# Nanobody substitutions against a Galdieria ubiquitin-like domain

The binder covers a surface where strands run alongside a helix on a ubiquitin-like domain-containing protein from Galdieria. Lysines and an arginine border a small hydrophobic patch, which the nanobody meets mainly with CDR2 and nearby framework.

Target sequence: MEGLKTEPSTAMSSSLEPNEESKLQITVRDGEGGQMTFRVKKSTKMRKLMSNYCEKQGVAYGTYRFTLDGKRINENDTAETLQMEDGDCIDAFLYQQGGGSRAFGYKSE

Starting nanobody: QVQLVESGGGVVQAGGSLRLSCAASGSISNIKQHAWYRQAPGNVRRLVAAIDSDDDIENYEDSVRGRFTISRDNAENTVSLQMNSLKPEDTAIYYCNVVFTGRGSPRPENSWGQGTQVTVSS

Numbering is sequential along each chain and follows no antibody scheme. All structures and outcomes here come from computation, not from experiment. Each candidate is compared with the parent, the best design so far, and a substitution carries forward only where stated.

## 1. Aspartate 55 to glycine

The binder's Asp55, in CDR2, rests against target Lys48 and forms a salt bridge with it. Computed against the parent, glycine is flat for binding. Gly55 makes a backbone hydrogen bond to target Lys23, while neighbouring Asp56 pairs with target Lys41 and Lys48, probably compensating.

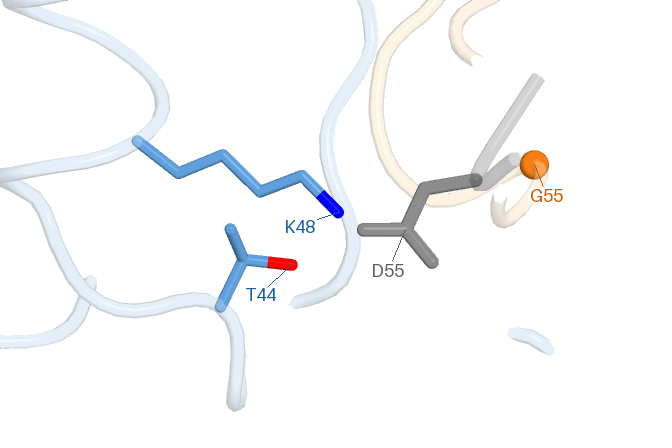
Aspartate 55 to glycine, with the old residue gray, the new one orange, and target Thr44 and Lys48 blue. Only one of the repeated predictions is pictured each time, with dashes for its possible hydrogen bonds; the discussion ignores those that don't recur across predictions.

## 2. Aspartate 56 to tyrosine

The binder's Asp56, also in CDR2, makes a backbone hydrogen bond to target Lys23. With tyrosine, predicted binding worsens sharply. No reliable pose emerges, so contacts cannot show whether lost charge or added bulk is responsible.

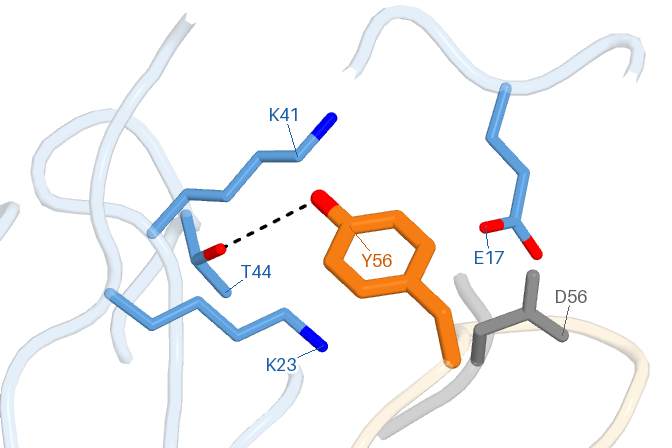
Aspartate 56 to tyrosine, with target Lys23, Lys41 and Thr44.

## 3. Aspartate 55 to asparagine

This substitution removes the charge that pairs binder Asp55 with target Lys48. If asparagine is introduced, binding is expected to stay about the same. Asn55 makes a backbone hydrogen bond to target Lys23, and binder Asp56 engages target Lys41 and Thr44, suggesting that the loop adjusts.

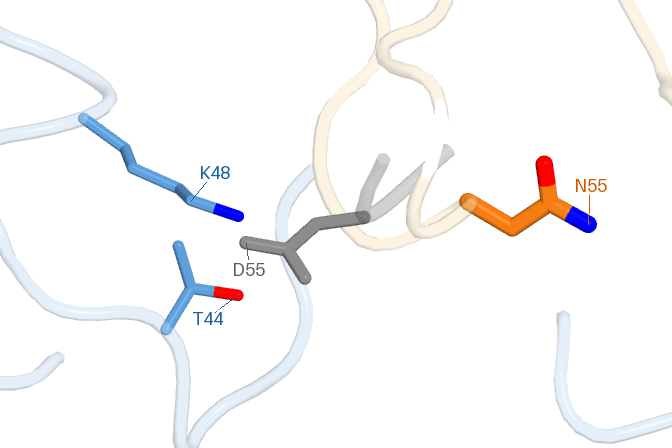
Aspartate 55 to asparagine, with target Thr44 and Lys48.

## 4. Glutamate 58 to tryptophan

In CDR2, Glu58 forms salt bridges with target Lys23 and Arg39 and bonds to Arg39 backbone to backbone. Tryptophan here strongly disfavors predicted binding. The binder cannot be placed with confidence, plausibly because a neutral ring cannot pair with those positive charges.

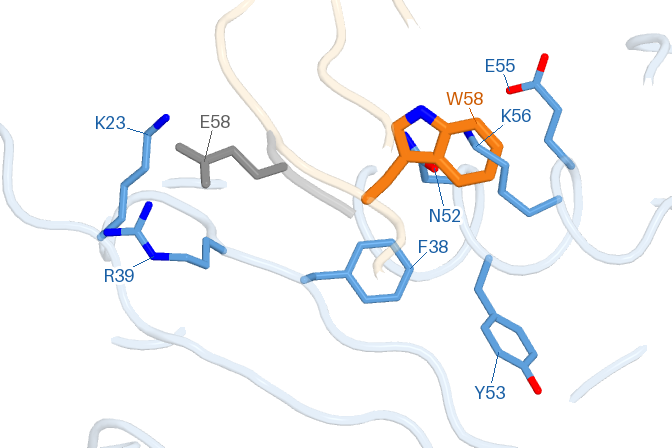
Glutamate 58 to tryptophan, laid onto the parent's pose, with target Lys23, Phe38 and Arg39.

## 5. Asparagine 59 to tryptophan

Asn59 of CDR2 lies against target Met36 and Phe38 and hydrogen-bonds to the backbone of target Thr37. Tryptophan is flagged as probably tighter than the parent in the prediction, and carries forward.

Trp59 loses that bond but covers target Met36, Phe38 and Lys56, while binder Asp56 gains a salt bridge to target Lys41. Fuller burial of the hydrophobic patch is a likely reason.

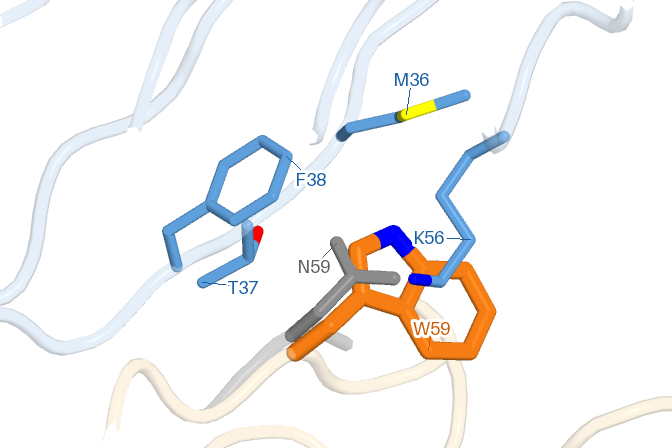
Asparagine 59 to tryptophan, with target Met36, Thr37, Phe38 and Lys56.

## 6. Tryptophan 59 to lysine

The binder's Trp59 spans target Met36, Phe38 and Lys56. With lysine in its place, predicted affinity will probably stay put, and the parent keeps tryptophan.

Lys59 still touches Met36 and Phe38 and adds a hydrogen bond to target Asn52. Its long carbon chain and new bond may offset the missing ring and lost contacts with target Lys56 and Lys41.

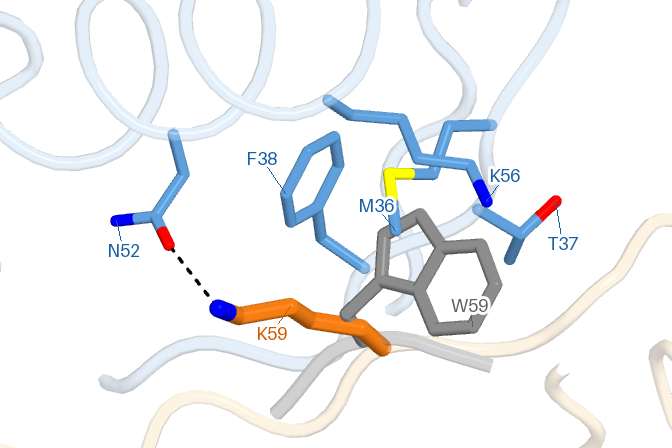
Tryptophan 59 to lysine, with target Met36, Phe38, Asn52 and Lys56.

## 7. Isoleucine 57 to asparagine

Ile57 of CDR2 nestles against target Val40, Thr44 and Lys48 in the starting model. Computed against the parent, asparagine is strongly negative for binding. No dependable pose results; a polar amide probably suits this niche between strand and helix poorly.

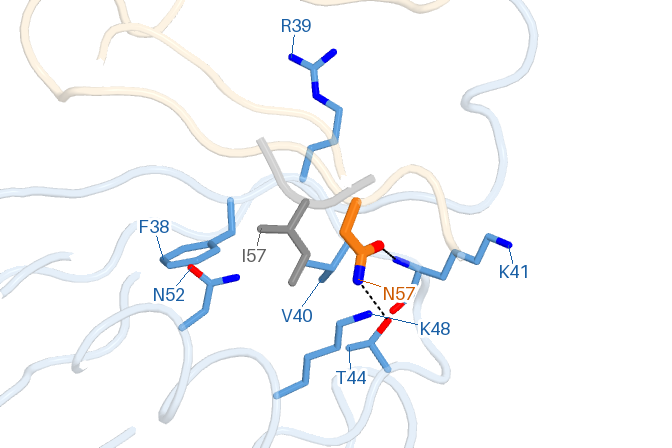
Isoleucine 57 to asparagine, with target Phe38, Val40, Thr44 and Lys48.

## 8. Glutamine 33 to glutamate

Gln33, in CDR1, only grazes Lys56 on the target helix. With glutamate, modelled binding improves, and this candidate becomes the parent.

Glu33 forms a salt bridge with that lysine, apparently outweighing repulsion from nearby target Glu55. New salt bridges from binder Asp52 to target Lys48 and from binder Asp55 to target Lys23 may also help.

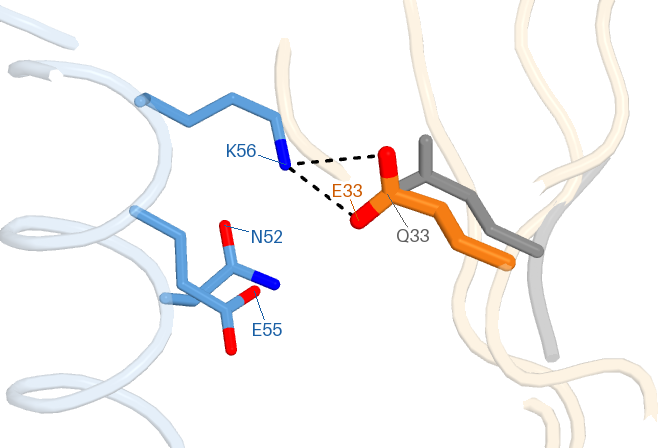
Glutamine 33 to glutamate, with target Asn52, Glu55 and Lys56.

## 9. Glutamate 58 to threonine

The binder's Glu58 both touches and pairs with target Lys23 and Arg39. If threonine is introduced, binding is predicted to weaken greatly. The pose is uncertain, but threonine presumably lacks the charge and reach to serve those partners.

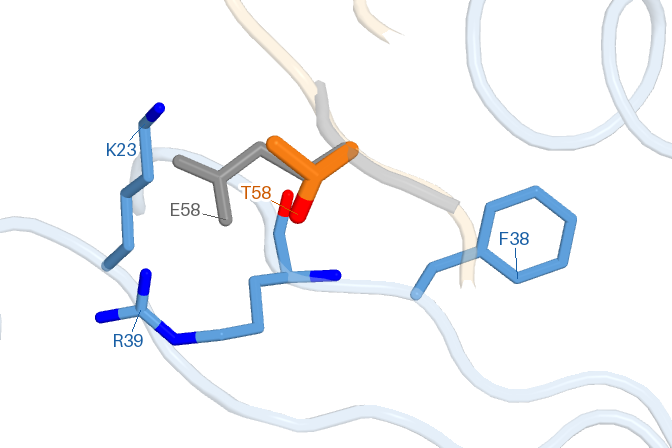
Glutamate 58 to threonine, laid onto the parent's pose, with target Lys23, Phe38 and Arg39.

## 10. Glutamate 58 to phenylalanine

An aromatic ring replaces the binder carboxylate that bridges target Lys23 and Arg39. Phenylalanine at this position heavily disfavors computed binding.

Phe58 still lies against both residues and keeps the backbone bond to Arg39, but the salt bridges disappear. Binder Asp55 also loses its salt bridge, and framework Tyr60 its backbone bond to target Thr37. Packing alone seems unable to replace the charge.

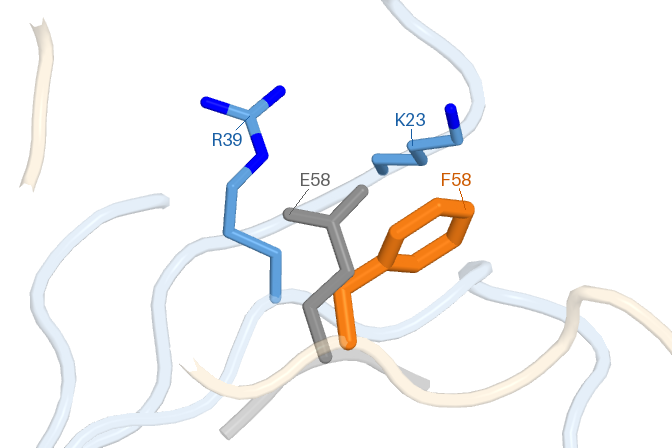
Glutamate 58 to phenylalanine, with target Lys23 and Arg39.

## 11. Isoleucine 57 to threonine

In this parent, binder Ile57 sits among target Phe38, Val40, Lys48, Leu49 and Asn52. The prediction flags threonine as probably much looser than the parent.

The pose shifts, Thr57 reaches only Val40, and binder Asp54 and Asp55 lose salt bridges. Threonine shares isoleucine's branching but is probably too small and polar for the niche.

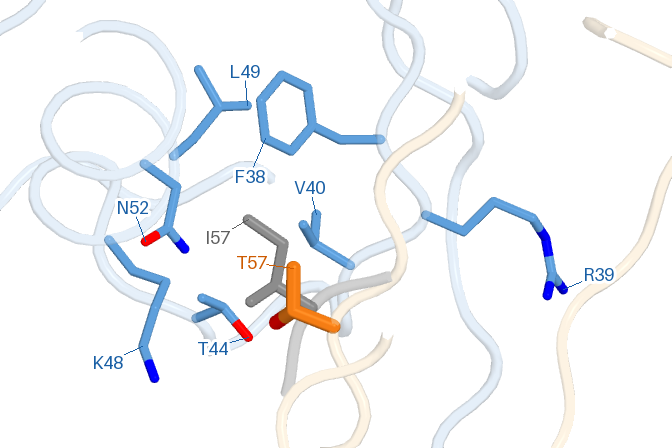
Isoleucine 57 to threonine, with target Phe38, Val40, Lys48, Leu49 and Asn52.

## 12. Aspartate 56 to glycine

The binder's Asp56 now pairs with target Lys41 and Lys48, bonds to the Lys41 backbone and touches target Thr44. In the event of a change to glycine, affinity is expected to decrease.

The binder shifts, leaving Gly56 with only a backbone hydrogen bond to target Lys23. Binder Asp52 and Asp55 lose salt bridges too, suggesting that Asp56 helps organize the loop.

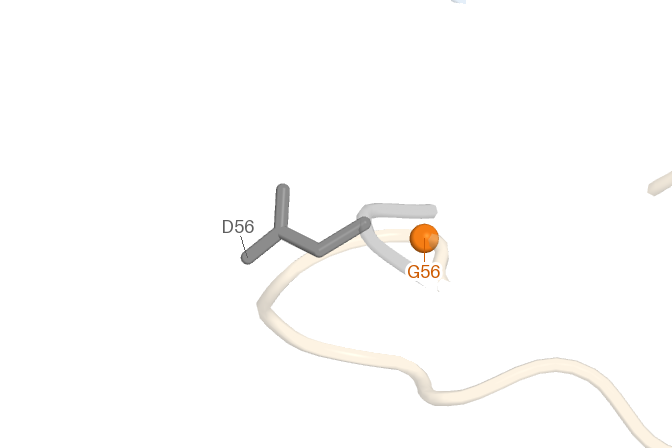
Aspartate 56 to glycine, with the parent laid onto the candidate's pose and no target residue near enough to draw.

## 13. Aspartate 56 to asparagine

Asparagine keeps the shape of binder Asp56 without the charge that engages target Lys41 and Lys48. Computed against the parent, it is negative for binding.

Like glycine, Asn56 makes only a backbone hydrogen bond to target Lys23, and binder Asp52, Asp54 and Asp55 all lose salt bridges. This points to a need for charge rather than size.

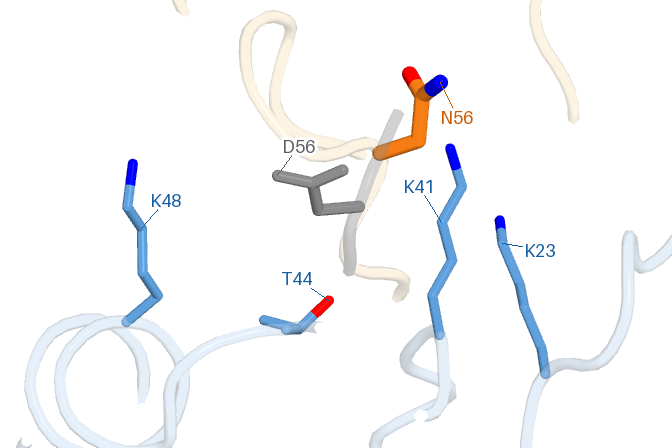
Aspartate 56 to asparagine, with target Lys23, Lys41, Thr44 and Lys48.

## 14. Isoleucine 57 to lysine

The binder's Ile57 fills the niche lined by target Phe38, Val40 and Leu49. With lysine, predicted binding worsens severely. No trustworthy pose is found; burying a positive charge beside target Lys48 is probably costly.

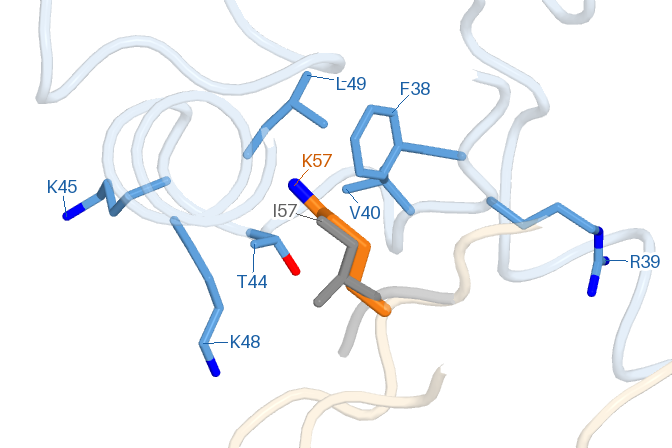
Isoleucine 57 to lysine, laid onto the parent's pose, with target Phe38, Val40, Lys48 and Leu49.

## 15. Glutamate 58 to tryptophan

This substitution recurs in a parent carrying Glu33 and Trp59, where Glu58 still pairs with target Lys23 and Arg39. If tryptophan is introduced, binding is expected to weaken drastically. The placement is again unreliable, suggesting that gains elsewhere cannot cover for these salt bridges.

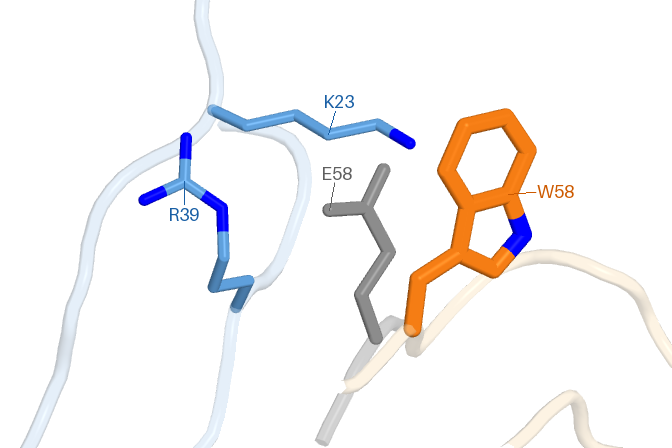
Glutamate 58 to tryptophan, with target Lys23 and Arg39.

## 16. Aspartate 55 to arginine

The binder's Asp55 now has a salt bridge to target Lys23 and a backbone hydrogen bond to target Lys41. Arginine here has a neutral influence on predicted binding. Like glycine and asparagine, it makes a backbone hydrogen bond to Lys23, which may explain why the side chain matters little.

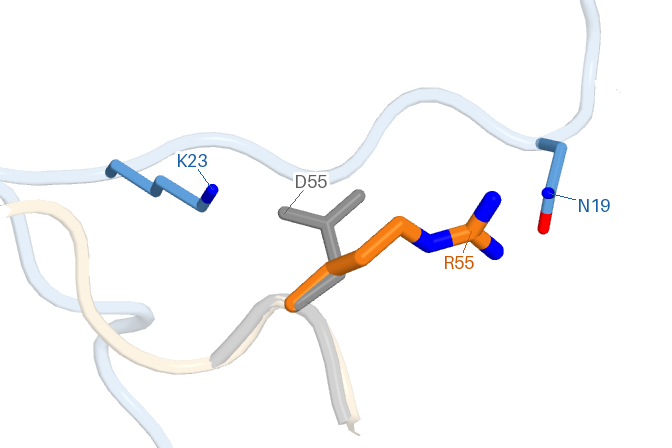
Aspartate 55 to arginine, with target Asn19 and Lys23.

## 17. Tryptophan 59 to phenylalanine

The binder's Trp59 rests on target Met36, Phe38 and Lys56. Phenylalanine is modelled as probably tighter than the parent, and carries forward. Phe59 touches the same residues, so the contacts do not explain the gain; the smaller ring may fit more easily.

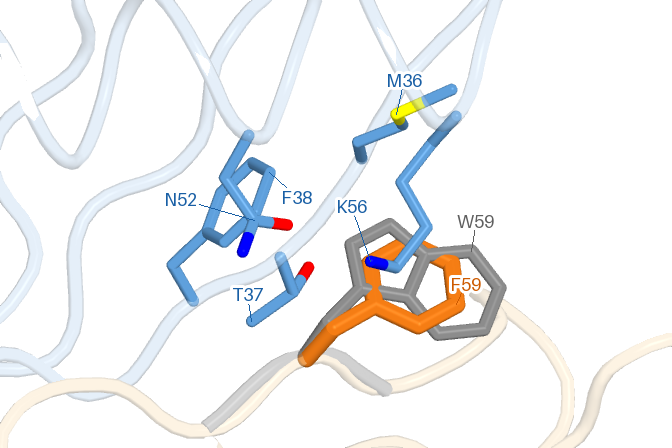
Tryptophan 59 to phenylalanine, with target Met36, Phe38 and Lys56.

## 18. Aspartate 52 to tyrosine

Asp52 of CDR2 forms a salt bridge with target Lys48. In the event of a change to tyrosine, affinity is predicted to decrease.

Tyr52 leans on target Asn52 and hydrogen-bonds to target Lys56, while binder Asp55 and Asp56 lose backbone bonds to target Lys41. The new contacts apparently do not repay the lost salt bridge and the rearrangement.

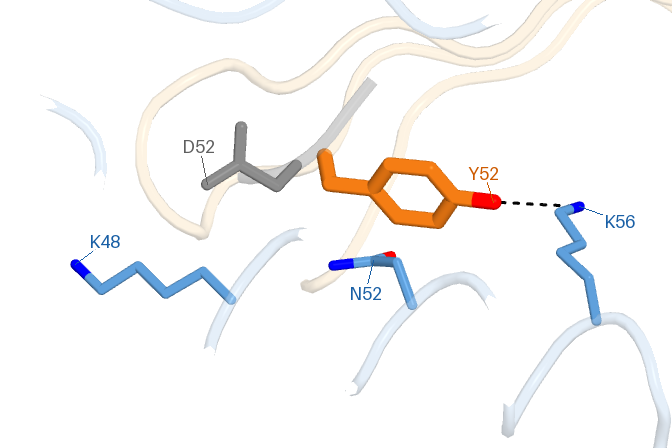
Aspartate 52 to tyrosine, with target Lys48, Asn52 and Lys56.

## 19. Phenylalanine 59 to leucine

The binder's Phe59 covers target Met36, Phe38 and Lys56. Computed against the parent, leucine is negative for binding. Leu59 keeps those partners, though binder Ile57 loses touch with target Asn52. The contacts explain little, but a flat ring may fit better than a branched chain.

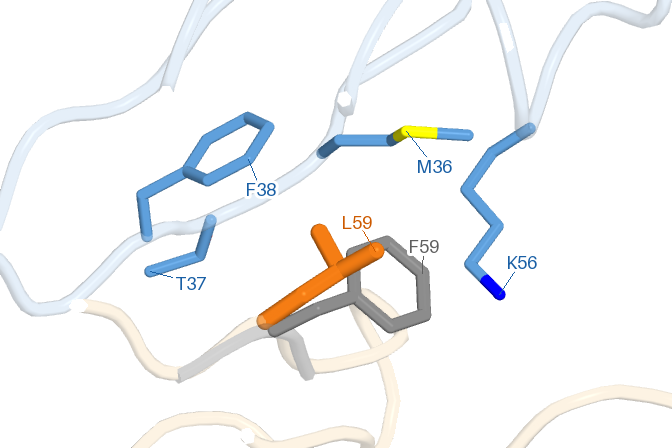
Phenylalanine 59 to leucine, with target Met36, Phe38 and Lys56.

## What the target wants

The best design combines glutamine 33 to glutamate with asparagine 59 to phenylalanine, and its predicted binding is far better than that of the starting nanobody.

Final nanobody: QVQLVESGGGVVQAGGSLRLSCAASGSISNIKEHAWYRQAPGNVRRLVAAIDSDDDIEFYEDSVRGRFTISRDNAENTVSLQMNSLKPEDTAIYYCNVVFTGRGSPRPENSWGQGTQVTVSS

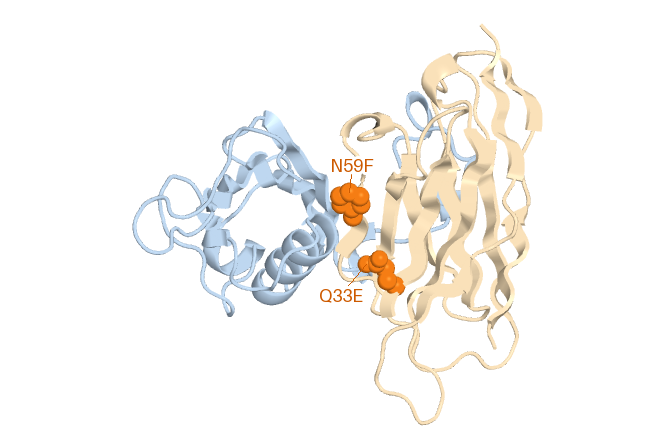
The final complex, with the target pale blue, the binder pale orange, and the substituted Glu33 and Phe59 as orange spheres.

The predictions favor a hydrophobic centre surrounded by acidic side chains. At the centre, binder Ile57 fills the niche between strand and helix, and position 59 covers target Met36 and Phe38. Phenylalanine does best there, although lysine's tie with tryptophan suggests that a ring is not essential.

Around them, the preferred binder pairs Glu58 with target Lys23 and Arg39, Asp56 with target Lys41 and Lys48, Asp52 with target Lys48, and Glu33 with target Lys56. Backbone bonds from binder Asp56, Glu58 and Tyr60 align the chain along the target strand. Binder position 55 tolerates glycine, asparagine and even arginine.

The predictions argue most strongly against polar or charged residues at binder position 57 and against giving up the carboxylate at 58. They also disfavor neutral residues at 56, especially bulky tyrosine, and tyrosine at 52.